# An antibody Fv against the helical face of MMINT_16370

A phenylalanine stands out from a helix of the UPF0147 protein MMINT_16370, with acidic residues beside it and lysines farther off. The starting antibody Fv met it with both chains. All structures and binding effects here were predicted by computation, and none is an experimental finding.

Target sequence: MADNSNLKQIIDVLDQLADDTSVPRNIRRGANDAKDKLLKQDEALDVKAASAIFILDELANDPNIPLHGRTLIWNIISQLEMVK

Starting design: VH: EVQLQESGPSLVKPSQTLSLTCSVTGDSVTDRGWSWIRKFPGNKLEYMGYIYTLGFTDYHPSLKSRISITRDTSKNQYYLQLNSVTTEDTATYYCASRSLTVWGAGTTVTVSS VL: DIVLTQSPATLSVTPGDSVSLSCRASQSISDKLHWYQQKSHESPRLLIKYASELFSGIPSRFSGSGSGTDFTLSINSVETEDFGMYFCQQSKDLPLTFGGGTKLEIK

Co-folded model of the target and the binder:
């Protein structure tokens, strides 16, 4: 089960992706949406992780996502799946 | 063009396992995520669950103890298993893409003795 | 779970009428509301995504509006092919949920 520091690292990567101007705007918005799911209070970690993974899977399959963005998202999904 | 087609039994006895197949054409089953949805008598739609591009799954909480969604890359198919069915599982079952933009034709399953 | 309440349950109209169908969410879902049509013996068809984005291939007489909790699907000058069921669906939170539907039928 991921601890608080792992979750903070995932959120930081999502923030970096959301601010990365080499990534299309819809992808940056999706990264923020996924982050918002992980920051939601009064929900269990597995529920927050599932909600974030749902958003991120769609972003990774967007034909306009650059390779480095897709790779980051796949890594985040794999880490989040460990806490579901 | 992506096309989806459900197949499986139209009649299942209570307590048995309902098994359905979705055949995918026009796309690889590994290129995106896929879902199962059902429509009850009375037109109530229920999202049942989803298999992600990487093969992970997520299920509706009310079904989590008895549902399984899997896929077979070599056959380009994905599957629904619903264990311990009751008459309340009588519905039309649809396979659909993640964004619910492509739907199968649906298959009606009756759970009855 | 986010509950979507559609009204009216049934709407009886004559071809050529303009109509509005309502979908209300139990909590804010921003613009993450989508509209589907299902005719008899057919599978659902996506009409509108993200409250107001007309899906490819859908006639322009269909439009959507709203955000937050109150959403509307409008059909300008209903055609005979438009009769059937209409469902709203939210993608803000898991589990994904659908409204109970509005039946659009000929008067």
């Amino acid at each position: 089960m991921a601890d608080n520091s792992n979750l903070k690292q995932i959120i930081d990567v999502l923030d970096q992706l959301a601010d990365d101007t080499s990534v299309p705007r819809n992808i940056r918005r999706g990264a923020n949406d996924a982050k918002d799911k992980l920051l939601k209070q009064d929900e269990a970690l597995d529920v927050k992780a599932a909600s974030a993974i749902f958003i991120l899977d769609e972003l990774a399959n967007d034909p306009n996502i650059p390779l480095h963005g897709r790779t980051l998202i796949w890594n985040i999904i794999s880490q989040l799946e460990m806490v579901k | 063009e992506v096309q989806l087609q459900e197949s499986g039994p139209s009649l299942v006895k209570p307590s048995q396992t309902l098994s359905l197949t979705c055949s995918v054409t026009g796309d690889s089953v590994t290129d995106r995520g896929w879902s199962w949805i059902r429509k009850f008598p009375g037109n109530k739609l229920e999202y049942m669950g989803y298999i992600y591009t990487l093969g992970f799954t997520d299920y509706h909480p009310s079904l989590k103890s008895r549902i399984s969604i899997t896929r077979d890359t070599s056959k380009n198919q994905y599957y629904l298993q619903l264990n311990s069915v009751t008459t309340e599982d009588t519905a039309t079952y649809y396979c659909a893409s993640r964004s619910l933009t492509v739907w199968g034709a649906g298959t009606t399953v009756t759970v009855s003795s | 779970d986010i509950v979507l309440t559609q009204s009216p349950a049934t709407l009886s109209v004559t071809p050529g009428d303009s109509v509005s169908l309502s979908c209300r969410a139990s909590q804010s879902i921003s613009d993450k509301l989508h509209w589907y049509q299902q005719k008899s013996h057919e599978s659902p068809r996506l009409l509108i995504k993200y409250a107001s984005e007309l899906f490819s291939g859908i006639p322009s007489r269909f439009s959507g509006s709203g955000s937050g909790t109150d959403f509307t699907l409008s059909i300008n000058s209903v055609e005979t092919e438009d009769f059937g069921m209409y469902f709203c669906q939210q993608s803000k939170d898991l589990p994904l949920t659908f409204g109970g539907g509005t039946k659009l039928e000929i008067k």

H: and L: mark the binder's heavy and light chains, each numbered sequentially rather than by an antibody scheme. Unprefixed residues are the target's. Each round was compared with the working design, the best so far.

## Round 1: H:Y52W

The predicted effect of H:Y52W on binding was strongly negative. H:Tyr52, in CDR-H2, had rested against Ile53, Phe54 and Asp57. The variant could not be placed reliably, but the larger indole may have been too bulky there.

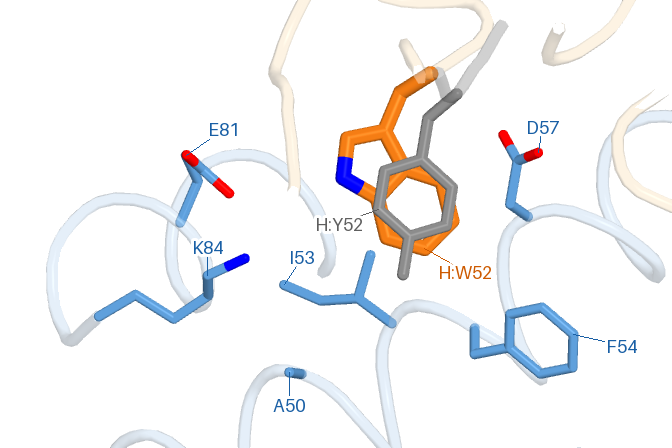
H:Y52W near Ile53, Phe54 and Asp57, with the old side chain gray, the new one orange and target residues blue. In every panel, a dashed line is a polar contact in that particular model; the text follows the consensus of the predictions, so the two can differ.

## Round 2: H:F56H + L:Y50R

Modelled binding after H:F56H + L:Y50R deteriorated sharply. H:Phe56 had lain across Ile77, Ser78 and Glu81, while L:Tyr50 in CDR-L2 only grazed Glu58. No dependable complex emerged. Histidine's smaller, polar ring may cover Ile77 poorly, though either change could have been responsible.

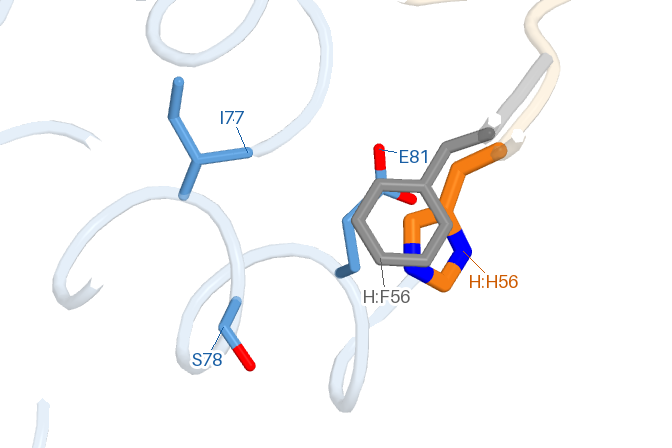
H:F56H beside Ile77, Ser78 and Glu81.

## Round 3: H:T53D + H:D58Q + L:L94V

The computed verdict on H:T53D + H:D58Q + L:L94V was much weaker binding. H:Thr53 had hydrogen-bonded to Asp57 and Asn61, H:Asp58 had paired with Lys84, and L:Leu94 in CDR-L3 had touched Ala50 and Phe54. The new pose was uncertain. A carboxylate beside Asp57, a neutralized salt bridge and a shortened hydrophobic side chain were all plausible costs.

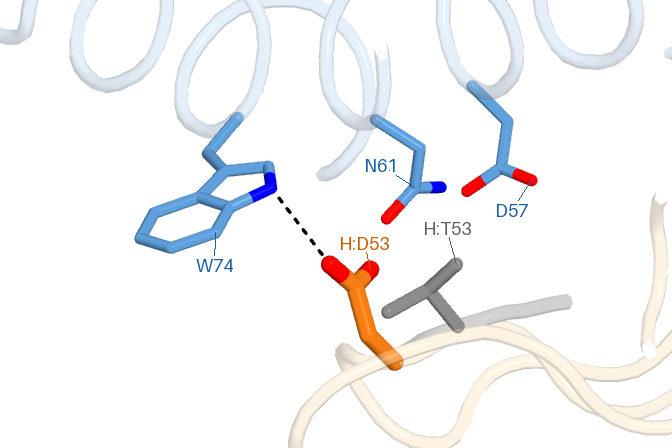
H:T53D among Asp57, Asn61 and Trp74.

## Round 4: H:Y52H + H:T53H + H:L54V

Under H:Y52H + H:T53H + H:L54V, interaction with the target was predicted to be heavily disfavoured. This stretch of CDR-H2 had run from Ile53 and Phe54 to Trp74 and Ile77, which H:Leu54 contacted. The variant's placement was unresolved; altering consecutive residues may have disturbed both that packing and the threonine's hydrogen bonds.

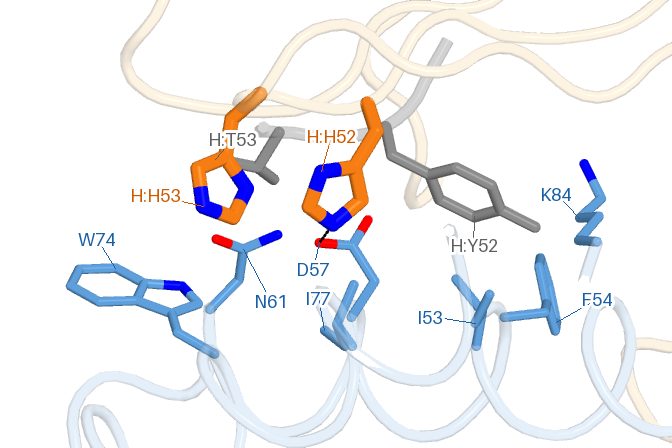
H:Y52H + H:T53H near Phe54, Asp57 and Asn61.

## Round 5: H:R32E

H:R32E was expected to leave the binder less able to bind. H:Arg32, in CDR-H1, had only brushed Asn61, and the variant gave no trustworthy pose, so contacts did not explain the loss. Reversing a charge near Asp57 and Glu58 may have introduced repulsion.

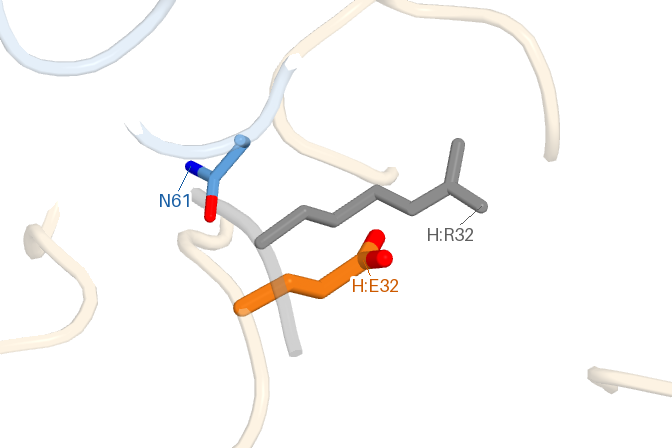
H:R32E next to Asn61.

## Round 6: H:T57Q + L:K92E + L:L94S

With H:T57Q + L:K92E + L:L94S, the target was predicted to be held far more weakly. The backbones of H:Thr57 and L:Lys92 had hydrogen-bonded to Lys84 and Lys37, respectively. No convincing complex formed. Glutamate should complement Lys37, whereas serine would give up leucine's nonpolar cover of Ala50 and Phe54, but their effects could not be separated.

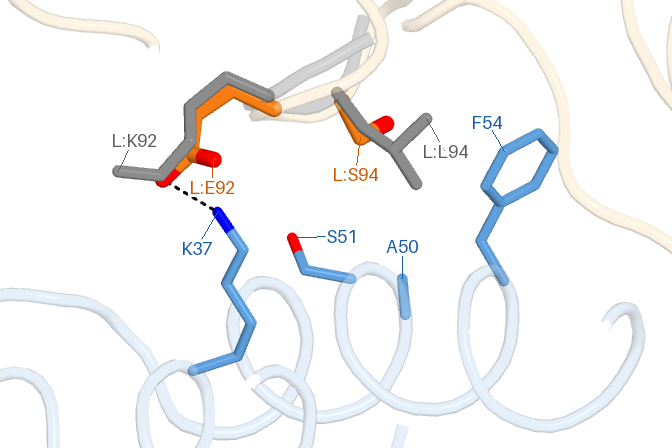
L:K92E + L:L94S with Lys37, Ala50 and Phe54.

## Round 7: H:D58G

The modelled effect of H:D58G on binding was negative. Glycine removed the carboxylate that had paired with Lys84, the target's last residue. That salt bridge probably helped in this setting, although the variant's pose was too uncertain to confirm it.

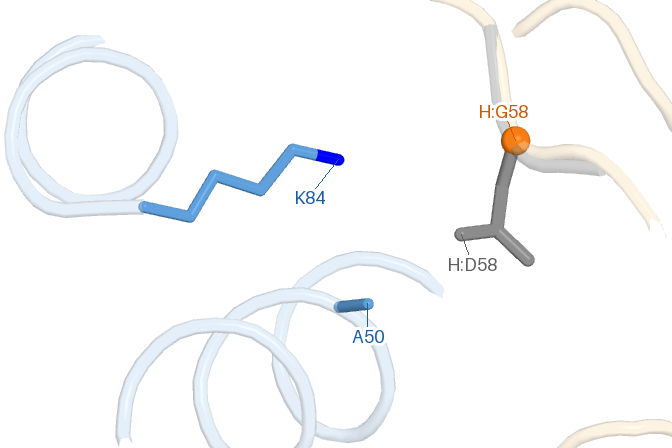
H:D58G near Ala50 and Lys84.

## Round 8: H:T101E + L:K92E

Predicted binding after H:T101E + L:K92E improved, and this became the working design. L:Lys92 had held a positive charge close to Lys37; glutamate kept the backbone hydrogen bond and added a salt bridge. Position H:101, in CDR-H3, made no consistent contact before or after. Turning repulsion into attraction was the likelier explanation, though neither change was tested alone.

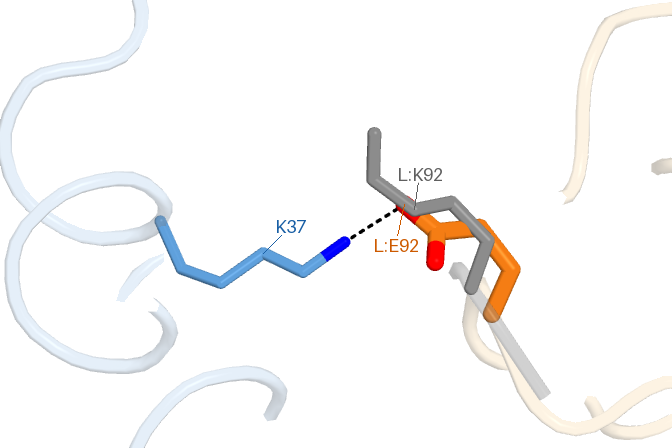
L:K92E facing Lys37.

## Round 9: H:Y52N + H:D58G + L:L96F

For H:Y52N + H:D58G + L:L96F, the computed verdict was greatly worsened binding. H:Tyr52 and L:Leu96 had both pressed against Phe54, and H:Asp58 had paired with Lys84. The variant found no reliable position. Asparagine offers little nonpolar surface, and phenylalanine may have crowded the target's ring.

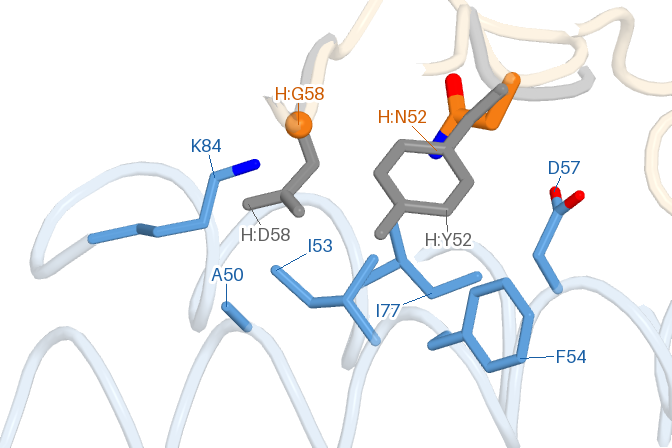
H:Y52N + H:D58G laid onto the earlier design's pose, near Ile53, Phe54 and Lys84.

## Round 10: H:D31L + H:D58M

Under H:D31L + H:D58M, modelled interaction with the target was disfavoured. Position H:31 skimmed Asn61 with either side chain. H:Met58 traded the Lys84 salt bridge for packing against Phe54, and H:Phe56 lost contact with Ile77. The added nonpolar contact apparently did not repay those losses.

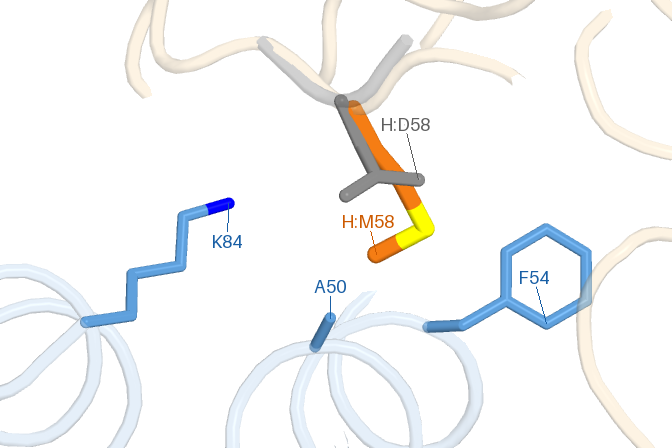
H:D58M with Ala50, Phe54 and Lys84.

## Round 11: H:Y52N + H:T53S + H:F56W

H:Y52N + H:T53S + H:F56W was predicted to leave the binder much less able to bind. The original residues had contacted Phe54, Asp57 and Ile77, among others, and the replacements yielded no credible pose. Serine kept a hydroxyl, so the polar asparagine or the oversized tryptophan seemed the more likely cause.

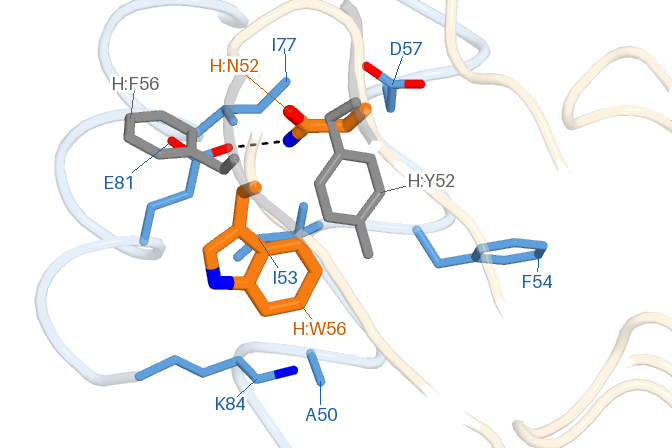
H:Y52N + H:F56W around Ile53, Phe54, Ile77 and Glu81.

## Round 12: H:F56R + L:L96F

With H:F56R + L:L96F, the expected hold on the target was far weaker. Arginine might in principle have paired with Glu81, but it replaced the flat ring covering Ile77, while L:Phe96 added bulk where leucine had met Phe54. Without a dependable pose, both explanations remained tentative.

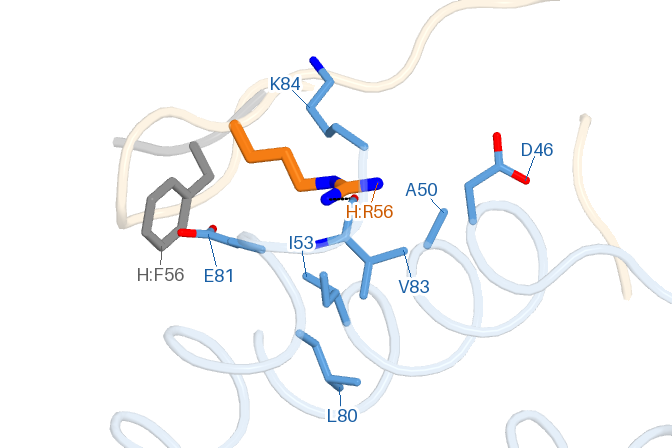
H:F56R near Leu80, Glu81 and Lys84.

## Round 13: H:R98L

The predicted effect of H:R98L on binding was positive, and it joined the working design. H:Arg98, in CDR-H3, had packed against Phe54 and Glu58, hydrogen-bonded to the Phe54 backbone and formed a salt bridge with Glu58. Leucine simply packed against Phe54 and Asp57. Those polar bonds were evidently dispensable, perhaps because a compact, uncharged side chain is easier to bury beside an aromatic ring.

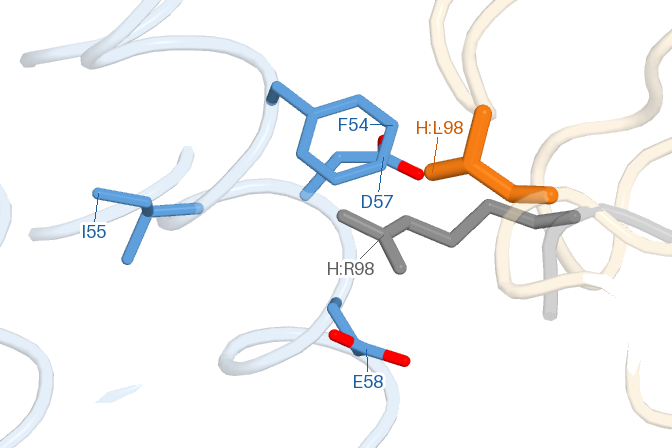
H:R98L beside Phe54, Asp57 and Glu58.

## Round 14: H:Y50H + H:F56L + L:L94E

Computed binding after H:Y50H + H:F56L + L:L94E deteriorated severely. By then H:Tyr50, originally hydrogen-bonded to Asp57, lay against Phe54, and L:Leu94 touched Ala50, Ser51 and Phe54. The variant's position was unclear. More polar neighbours for Phe54 and the loss of the ring over Ile77 could each have hurt.

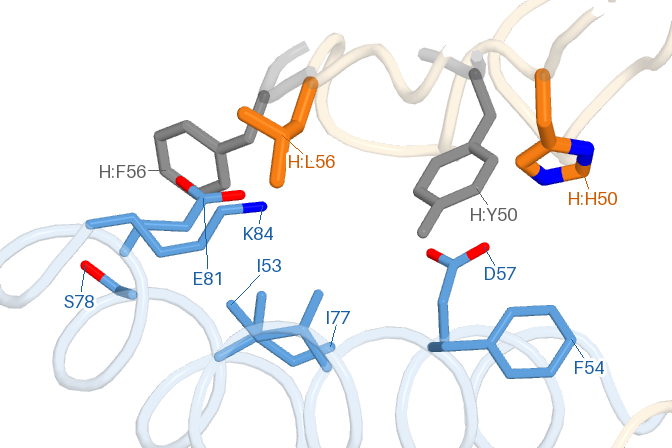
H:F56L + H:Y50H near Phe54, Ile77 and Glu81.

## Round 15: H:Y52L + H:D58G + H:L98T

The modelled verdict on H:Y52L + H:D58G + H:L98T was improved binding, and all were carried forward. H:Leu52 preserved tyrosine's packing against Ile53, Phe54 and Asp57, which suggested that the position wanted nonpolar surface of moderate size. H:Thr98 kept Phe54 but let go of Asp57. H:Asp58 had already dwindled to a marginal contact with Ala50 and Lys84, so glycine, which made no steady contact, probably cost less than in round 7.

Elsewhere, H:Leu54 lost Ile77, H:Thr57 lost its bond to Lys84, and L:Asp93 no longer sat near the like charge of Glu43. These contacts did not fully explain the gain, and no single change could be credited.

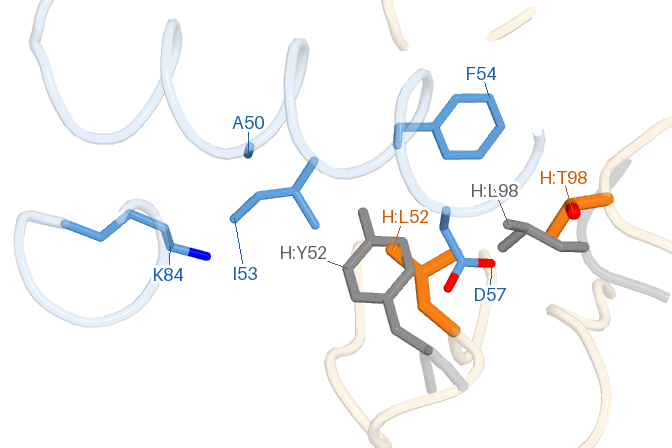
H:Y52L + H:L98T around Ile53, Phe54 and Asp57.

## Round 16: H:D31S + L:I29V + L:D93N

Under H:D31S + L:I29V + L:D93N, predicted interaction with the target was essentially unaffected, and the working design stayed. Position H:31 still grazed Asn61, and L:29 still had no regular contact. L:Asn93 replaced salt bridges to Lys37 and Lys40 with a hydrogen bond to Lys37, so a neutral polar group seemed sufficient there.

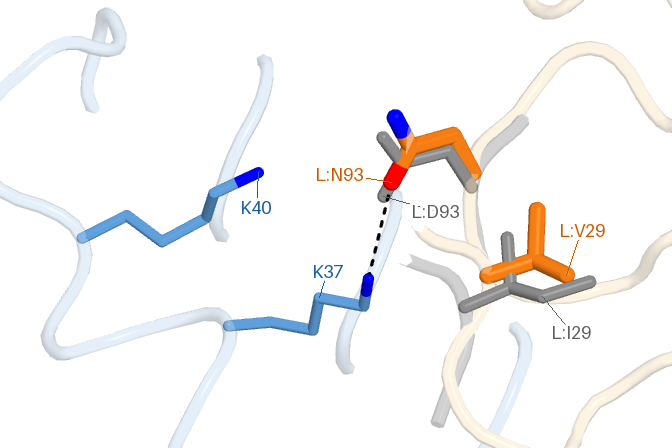
L:D93N + L:I29V, with Lys37 and Lys40.

## The final design

The best design came from round 15 and carried H:Y52L + H:D58G + H:R98T + H:T101E + L:K92E. It was predicted to bind far better than the start, with a confidently modelled interface.

Final design: VH: EVQLQESGPSLVKPSQTLSLTCSVTGDSVTDRGWSWIRKFPGNKLEYMGYILTLGFTGYHPSLKSRISITRDTSKNQYYLQLNSVTTEDTATYYCASTSLEVWGAGTTVTVSS VL: DIVLTQSPATLSVTPGDSVSLSCRASQSISDKLHWYQQKSHESPRLLIKYASELFSGIPSRFSGSGSGTDFTLSINSVETEDFGMYFCQQSEDLPLTFGGGTKLEIK

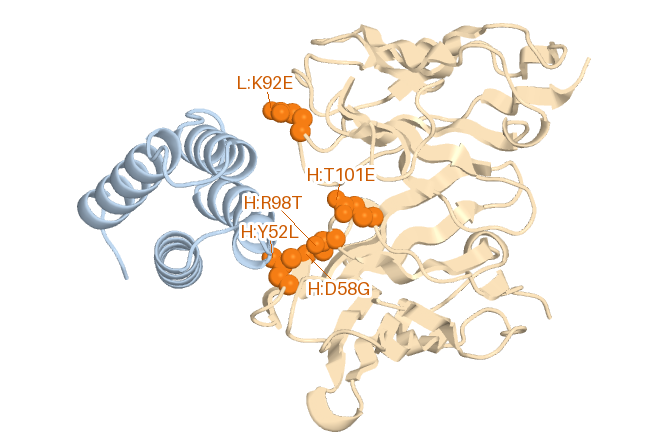
The final complex, with the target pale blue, the binder pale orange and the changed side chains as orange spheres.

## What this target wants

The predictions favoured an uncharged, largely nonpolar collar around Phe54, made of H:Tyr50, H:Leu52, H:Thr98, L:Leu94 and L:Leu96. Beside it, they favoured keeping H:Thr53 to hydrogen-bond with Asp57 and Asn61, H:Leu54 against Trp74, and H:Phe56 over Ile77 and Glu81. Much of this evidence came from combined changes.

Complementary charge suited the rim, with L:Glu92 and L:Asp93 at Lys37, the latter also reaching Lys40, L:Asp31 at Arg29, and L:Lys32 at Asp33. H:Glu101 ended up near the like charge of Glu58, so its value remained doubtful.

The models argued against tryptophan or small polar residues at H:52, replacing H:Phe56, shrinking L:Leu94 or making it polar, enlarging L:Leu96, and glutamate at H:32. Salt bridges had to be judged individually: the one to Glu58 was expendable, while H:Asp58 seemed worth keeping as long as it paired with Lys84.